# Minibinder substitutions against an NlpC/P60 domain-containing protein

The target was an NlpC/P60 domain-containing protein from Alcaligenaceae.

Target sequence: MHRSLKYMAAIGATSLLLAGCASRGPVAKVPASYSSPSISETYRDPVLERALTLTGTPYRYGGSTPDGMDCSGFVSYVFNESAGFRFPHNTAMIAKLSKPISRSDLKAGDFVFFNTFKPYSHMGIYIGNNEFVHAPSSRNNGKVRVDSLDSRYFAERFEDARTAFQ

Starting binder: MTDEELERIAEKQLAQFRARNGGLPLTEDNMPAVFLAVMLEVLDRGEDPSDYEDKAAAILYRLKREQ

Predicted complex (target, then binder):
């Protein structure tokens, strides 16, 4: 199910796929220095463990360190630290670099993307049991936290699942 | 909730966002983050965010124009 594009049409062309927790700059092109990942399945457990240890890290727009993170900064940090792959700090670019999978094929470490404002405006890391860890901007407790893919809010705004693993 | 309550939520969430981010103004690039914060507060108050998304977006775009 796709959310209405009315919001995005009112924004204009410059707000395309760059919008996300950490999106910056112009049109979302993947810089030539970024290649698609081909990360060994053996890194799934390290990625999962790192992501969960960051629970409680404060939200910070444009952040990608334990001092504060946004949704794509969180993913970039986790993968750099646990698997040696540095994703760009941009939700839509991470989606372009990852391979689509069916939701039923989700495994720990895979990505879940949401249309919370426009396509690919939010993301998290799947951790099993229909749950994901992410860094939302939120009232009072904007921080890395676990939420359910079955929660009404996120279930209704699910975009797709993708993987960085082989 | 009323339109006035939703406007108060949006103004509060934008103010908190700015305070956490060095006074950063509302922009096209950070709109999704502020919008998510508003919708999660709507949810926290027991309301259905789907009923308020159009109004919340309109409020945030107005606040962006007025800043």
């Amino acid at each position: 199910m796709h959310r209405s594009l009315k919001y995005m049409a009112a924004i204009g062309a410059t707000s395309l796929l760059l919008a996300g927790c950490a999106s910056r700059g112009p049109v979302a092109k993947v810089p030539a220095s970024y290649s698609s990942p081909s990360i060994s399945e053996t890194y799934r457990d390290p990625v999962l463990e790192r992501a969960l240890t960051l629970t409680g890290t404060p939200y910070r727009y444009g952040g990608s360190t334990p001092d504060g993170m946004d949704c794509s900064g969180f993913v970039s940090y986790v993968f750099n630290e646990s698997a040696g792959f540095r994703f760009p700090h941009n939700t839509a670019m991470i989606a372009k670099l990852s391979k689509p999978i069916s939701r039923s094929d989700l495994k720990a470490g895979d990505f879940v993307f949401f249309n919370t404002f426009k396509p690919y405006s939010h993301m998290g890391i799947y951790i099993g049991n229909n749950e994901f860890v992410h860094a939302p901007s939120s009232r009072n407790n904007g921080k890395v936290r676990v939420d359910s893919l079955d929660s009404r809010y996120f279930a209704e705004r699910f975009e797709d699942a993708r993987t960085a693993f082989q | 909730m009323t339109d006035e309550e939703l406007e108060r939520i949006a103004e509060k969430q934008l103010a908190q966002f700015r305070a956490r981010n060095g006074g950063l103004p509302l922009t096209e690039d950070n709109m999704p983050a502020v919008f998510l914060a508003v919708m999660l507060e709507v949810l926290d108050r027991g309301e259905d965010p789907s009923d308020y998304e159009d109004k919340a977006a309109a409020i945030l775009y107005r606040l962006k124009r007025e800043q």

All structures and outcomes described here were predicted by a model, and none was measured experimentally.

## The first half of binder helix 2

Round 1 tested F35S in helix 2, where the binder's Phe35 lay against target Thr116 and Phe117. The variant was expected to be a weaker binder than the starting design, which remained the incumbent. Serine kept only the Phe117 contact, probably being too small and polar to cover this patch.

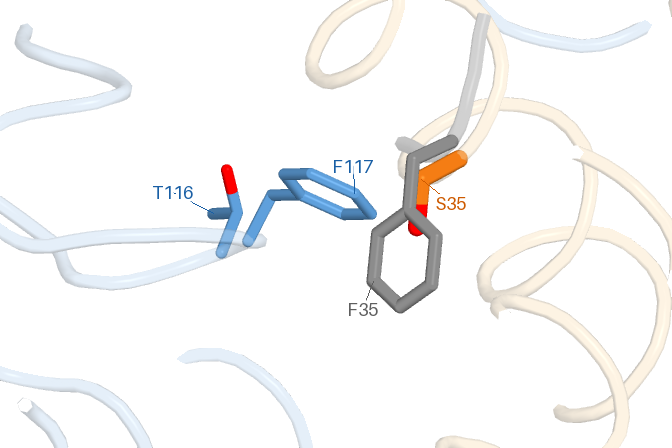
F35S beside target Thr116 and Phe117, with the old side chain gray, the new one orange and target residues blue. Dashes in these pictures mark polar contacts in a single prediction; only those that persist from model to model count as bonds in the text.

Round 2 combined F17Y+D29N+A33L+A37Y. Binder Phe17 had packed on target Tyr61, to which the Asp29 backbone hydrogen-bonded. Ala33 had grazed target Tyr59 and Ser137, while Ala37 sat on Ser137 and Ser138, bonding backbone to backbone with the former. A much weaker binder was expected, and no reliable pose emerged. Enlarging both alanines may have caused crowding, but no substitution was isolated.

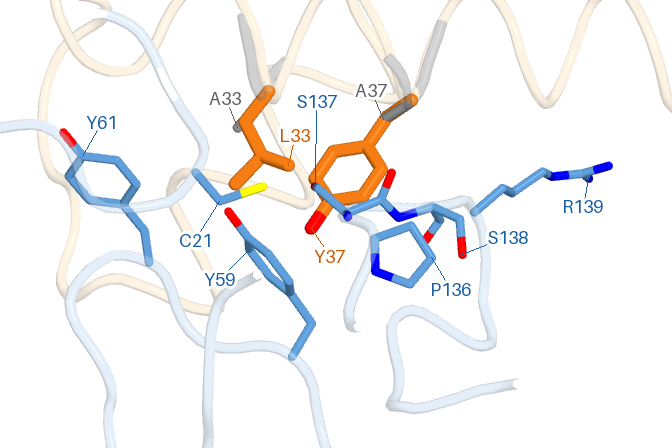
A37Y and A33L, laid onto the earlier design's pose, near target Tyr59, Tyr61, Ser137 and Ser138.

## Around the target's Arg152 and Arg139

In round 3, L43D replaced a helix 2 leucine that only brushed target Arg152 and Tyr153. The variant was expected to be a much stronger binder and became the incumbent. Asp43 formed a salt bridge with Arg152, suggesting that this site suited a negative charge better than an underused hydrophobic group.

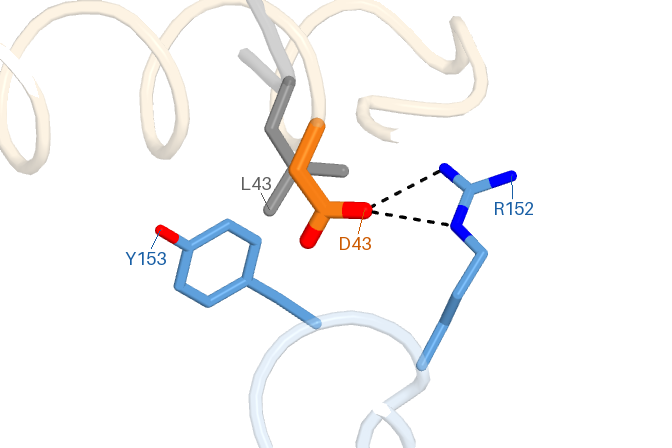
L43D with target Arg152 and Tyr153.

Round 4 made Q13R in helix 1, where the glutamine had marginal contact with target Ser138 and Arg139. Expected binding was about the same, and the incumbent stayed. The new arginine packed on Arg139, with like charges perhaps offsetting the added contact.

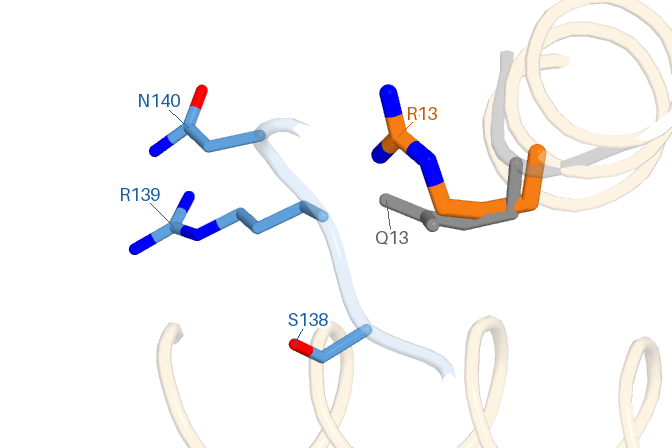
Q13R with target Ser138, Arg139 and Asn140.

D48S, in round 5, removed a binder loop carboxylate lying near the similarly charged target Glu156. An equally strong binder was expected, so it was not retained. Ser48 merely grazed target Arg152, and the repulsion it relieved had presumably been minor.

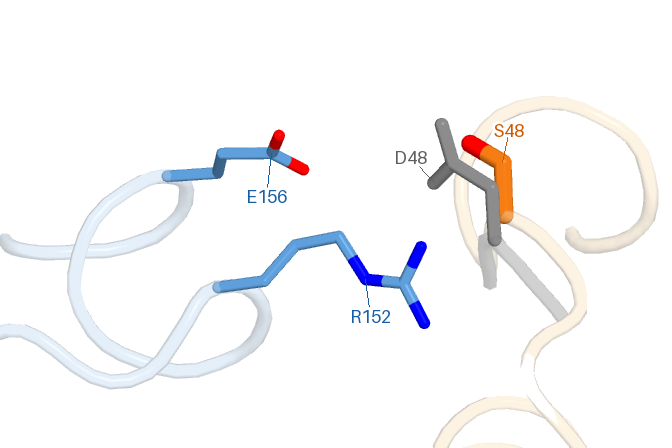
D48S with target Arg152 and Glu156.

Round 6 introduced Q13M+Q16K+A33E+D43E. Binder Gln13 had lightly touched target Ser138 and Arg139, Gln16 Asn140, and Ala33 Tyr59 and Ser137; Asp43 held the bridge to Arg152. The set was expected to give a far weaker binder and was dropped. Met13 packed on target Arg139, Lys16 stayed peripheral, and Glu33 hydrogen-bonded to target Tyr59 and lay against Tyr61. Glu43 kept its charge but lost the bridge, and the binder's Glu47 backbone also released Arg152. Those losses were a plausible, though unisolated, cause.

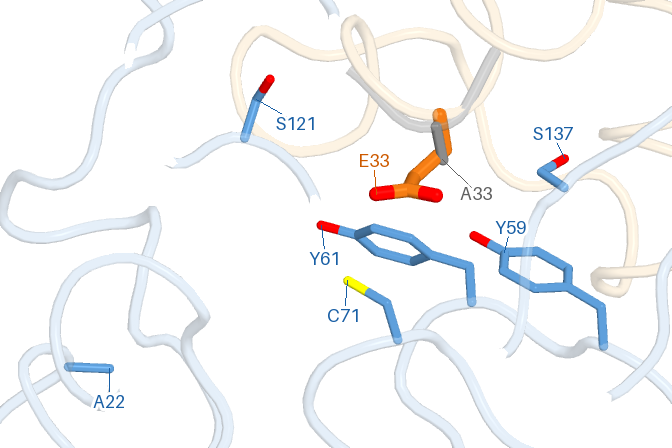
A33E near target Tyr59, Tyr61 and Ser137.

Round 7 changed the aspartate paired with target Arg152 by itself, through D43W. The expectation was a much weaker binder, leaving the incumbent in place. Tryptophan packed on target Ser151 and Tyr153, but its position no longer bridged to Arg152, and the Glu47 backbone bond disappeared. Binder Asp48 paired with the arginine instead, apparently a poor replacement.

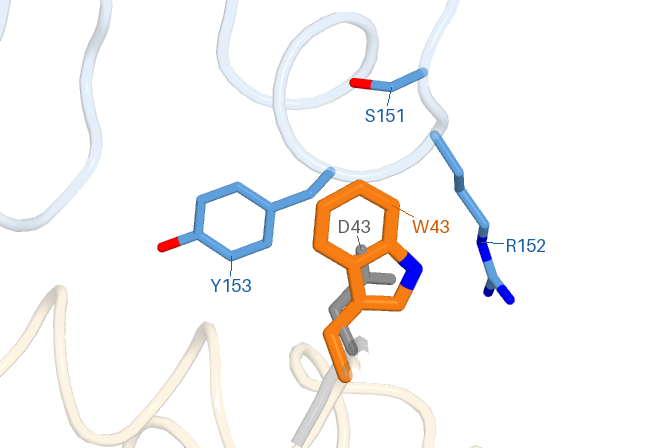
D43W with target Ser151, Arg152 and Tyr153.

Round 8 applied N30M+L40M+D43S+S50D. Binder Asn30 had rested on target Tyr61, and Leu40 on Ser138, Tyr153 and Phe154; Asp43 bridged to Arg152, and Ser50 hydrogen-bonded to Glu156 and Arg157. This variant was expected to be a far weaker binder and could not be placed with confidence. Removing the Asp43 charge and adding a carboxylate near target Glu156 were both possible, unseparated causes.

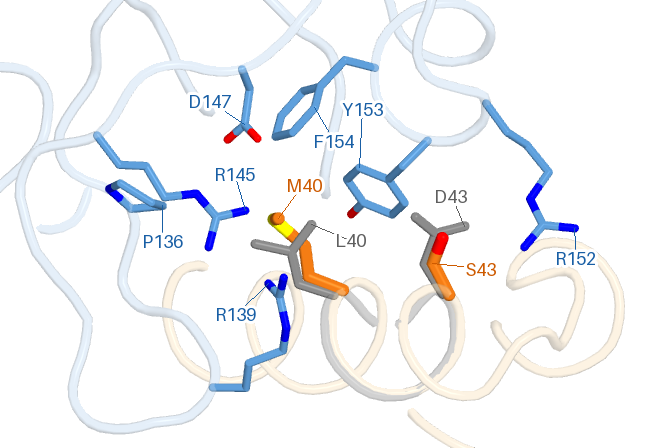
L40M and D43S, laid onto the earlier design's pose, near target Arg152, Tyr153 and Phe154.

## The target's aromatic residues and neighbouring loops

Round 9 tested A33F, at the helix 2 alanine that skimmed target Tyr59 and Ser137. It was rejected as an expected much weaker binder. The ring packed on target Tyr59 and Tyr61, but binder Asp29 lost its bond to Tyr61, Phe35 left Thr116, and Ser50 released Arg157. Such scattered losses suggested that the bulky group had shifted the binder.

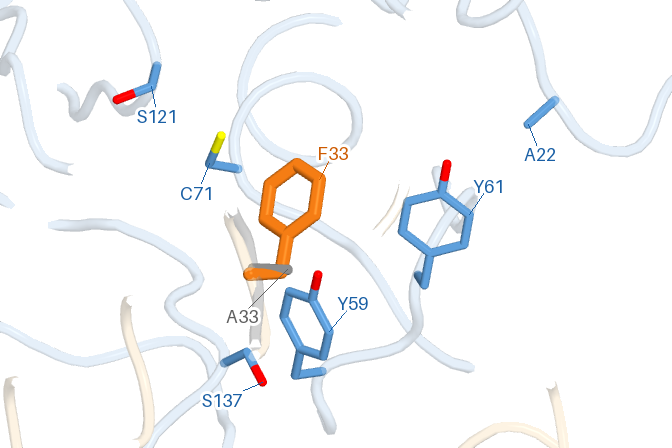
A33F near target Tyr59, Tyr61 and Ser137.

In round 10, A57M lengthened a helix 3 residue that scarcely reached target Tyr7. The variant was expected to be neither a stronger nor a weaker binder and was set aside. Methionine packed on target Tyr7 and Phe117, while binder Phe35 lost Thr116, so gains and losses may have cancelled.

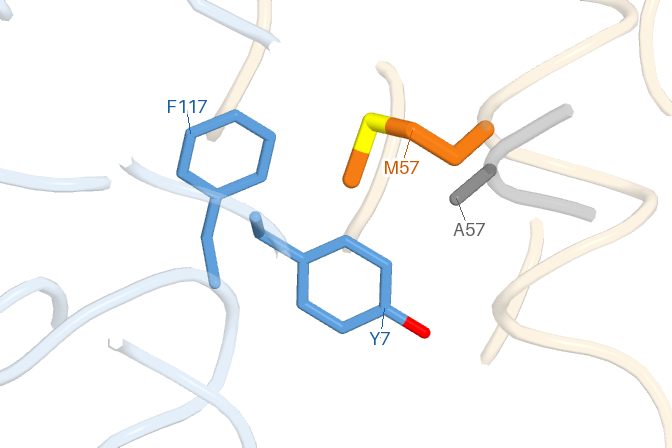
A57M with target Tyr7 and Phe117.

P49A followed in round 11, at a helix 3 proline resting on target Tyr153. A stronger binder was expected, and this became the incumbent. Alanine preserved the contact, and binder Asp43 now packed on Tyr153 too. The smaller, less constrained residue may have let this region settle around the tyrosine.

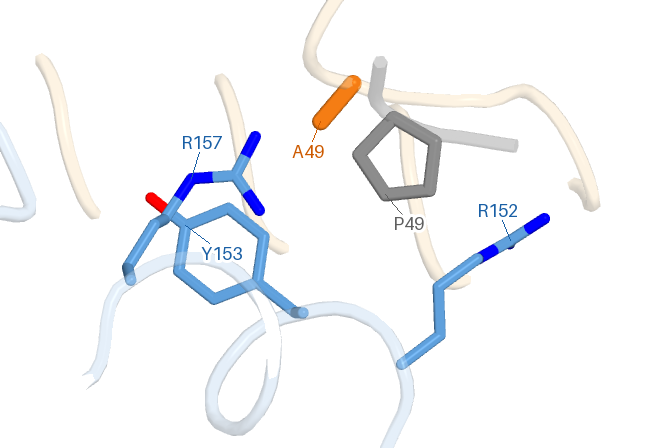
P49A with target Arg152, Tyr153 and Arg157.

Round 12 made R20Q in helix 1. Binder Arg20 had bonded through its backbone to target Arg60, despite their like charges, and had packed on Asn141 and bonded to its backbone. Expected binding hardly moved, and the incumbent stood. Glutamine bonded to the target backbone at Tyr59 and Gly142 and packed on Tyr59 and Asn141, seemingly an even exchange.

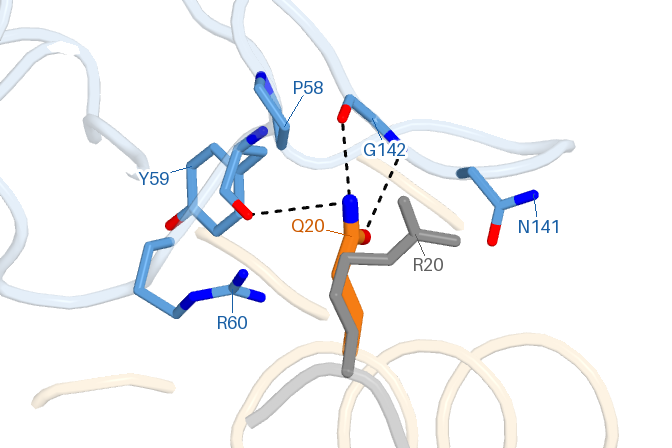
R20Q with target Tyr59, Arg60, Asn141 and Gly142.

D44E, in round 13, extended a helix 2 aspartate that packed and paired with target Arg139. It was expected to be a comparable binder and was not kept. Glutamate formed salt bridges with both Arg139 and target Arg145, possibly too exposed to solvent to add much.

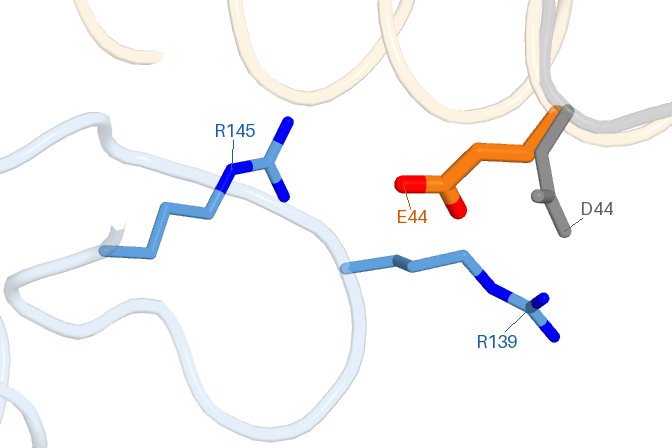
D44E with target Arg139 and Arg145.

## Binder helix 2 and its flanking contacts

Round 14 tested F35L at the phenylalanine covering target Thr116 and Phe117. Expected to be a much weaker binder, it was discarded. Leucine, like serine, touched only Phe117, implying that hydrophobicity could not replace the ring's shape. The contacts did not explain why it fared worse than serine had.

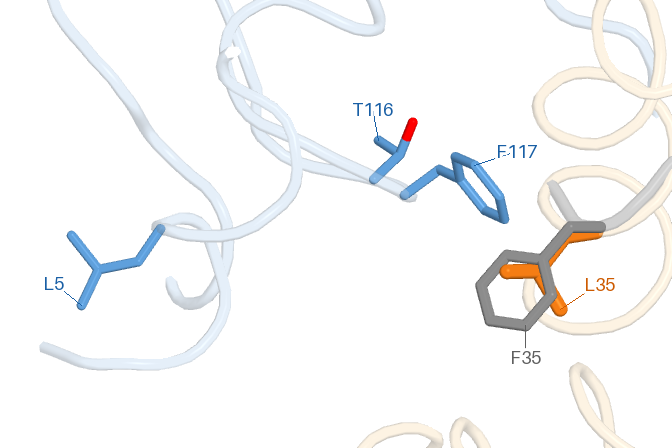
F35L with target Thr116 and Phe117.

Round 15 repeated D48S on the newer incumbent, again removing the charge near target Glu156. Expected binding was once more unchanged, and Asp48 stayed. Serine only brushed target Arg152, consistent with an unimportant repulsion.

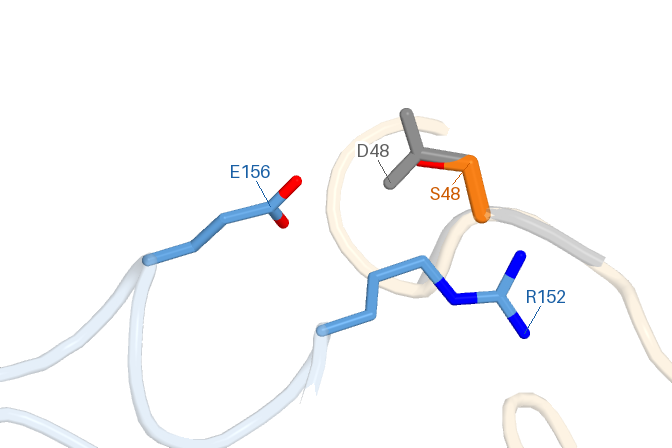
D48S with target Arg152 and Glu156.

Round 16 combined Q13R+R20Q+A33D+D44E. In the incumbent, Gln13 packed on target Arg139, Arg20 engaged Arg60 and Asn141, the Ala33 backbone bonded to Ser137, and Asp44 paired with Arg139. The combination was expected to be a stronger binder and was carried forward whole.

Binder Arg13 stayed on target Arg139, Gln20 bonded to the Tyr59 and Asn141 backbones, and Glu44 bridged Arg139 and Arg145. Asp33 hydrogen-bonded to target Tyr59, although it lay near the negative Asp70. The unchanged binder Gln16 gained bonds to the target backbone at Ser138, Asn140 and Asn141. The substitutions other than A33D had been neutral singly, but A33D was never tested alone, so the gain could have come from it or from their cooperation.

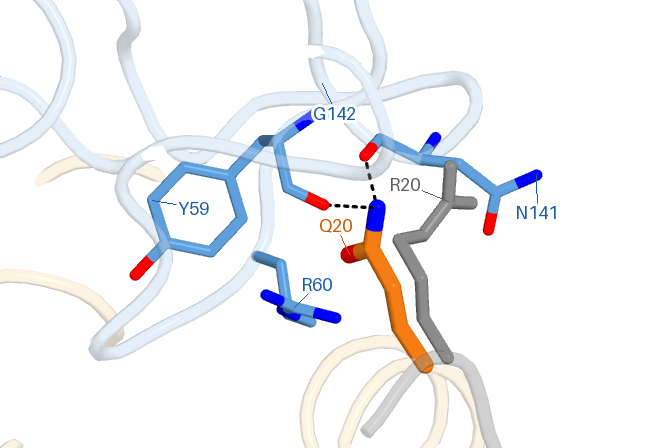
R20Q with target Tyr59, Arg60, Asn141 and Gly142.

In round 17, F35W enlarged the ring lying on target Thr116 and Phe117. A far weaker binder was expected, and the incumbent was kept. Tryptophan also retained only Phe117, suggesting a site fitted to phenylalanine rather than to aromatic rings generally.

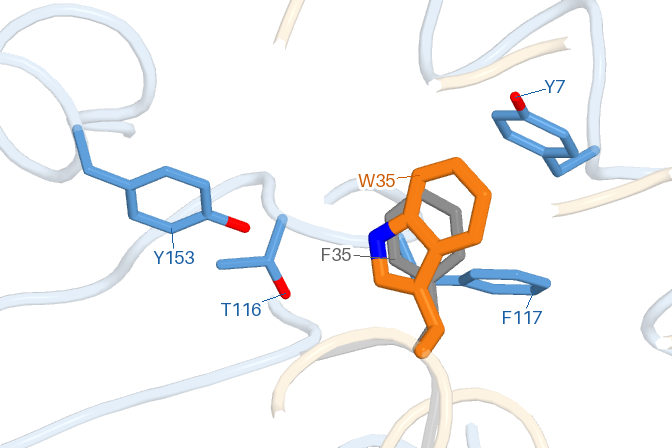
F35W with target Tyr7, Thr116, Phe117 and Tyr153.

Round 18 isolated A37Y, at the alanine that sat on target Ser137 and Ser138 and shared a backbone bond with Ser137. The variant was expected to be a much weaker binder and was dropped. Tyrosine packed on both serines and bonded to the Ser138 backbone, but the backbone-to-backbone bond vanished, as did binder Gln16's bonds to this loop. Its bulk probably prevented close approach, as it may have in round 2.

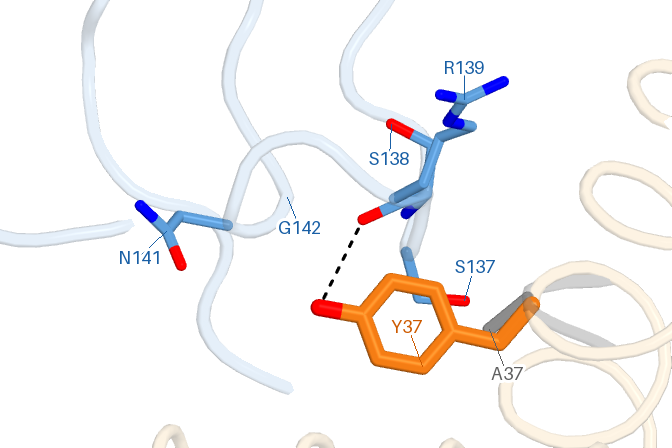
A37Y with target Ser137, Ser138, Arg139 and Asn141.

Round 19 made P32L, early in helix 2, where proline packed on target Phe117. The expected result was a weaker binder, so proline stayed. Leucine additionally reached target Lys118, but binder Asn21 lost its packing on target Tyr61, and Asp29 its bond to that residue. Proline may have helped position the preceding loop.

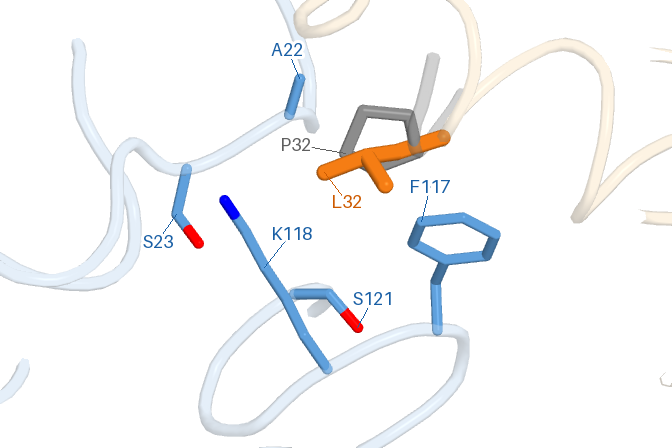
P32L with target Phe117 and Lys118.

## The interface as a whole

The best design came from round 16 and carried Q13R+R20Q+A33D+L43D+D44E+P49A. It was expected to be a much stronger binder than the start, and its interface was predicted with confidence.

Final binder: MTDEELERIAEKRLAQFRAQNGGLPLTEDNMPDVFLAVMLEVDERGEDASDYEDKAAAILYRLKREQ

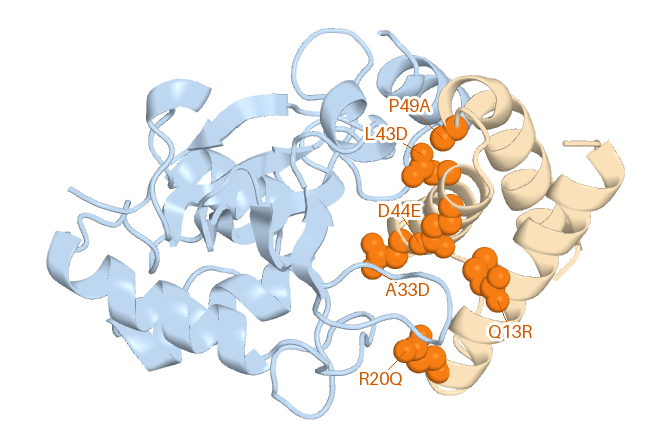
The final complex, with the target pale blue, the binder pale orange and side chains that differ from the start as orange spheres.

The predictions favored a closely fitted helix 2, with phenylalanine at binder position 35 on target Thr116 and Phe117, proline at 32, and a small residue at 37 against Ser137 and Ser138. A short acidic side chain at 43, paired with target Arg152, gave the largest gain, and alanine was preferred to proline at 49 beside Tyr153. Binder Leu36, Met39 and Leu40 also packed on that tyrosine, while Phe17, Asn21 and Asp29 held target Tyr61, although none was varied alone.

As a group, Arg13, Gln20, Asp33 and Glu44 were favored on the binder, with Gln16 bonding to the target backbone around Asn140. The predictions disfavored bulky aromatic residues at 33, 37 and 43, and every replacement tried at 35. Removing the charge at 48 or adding packing at 57 brought no expected benefit, and new contacts generally did not make up for disrupting established ones.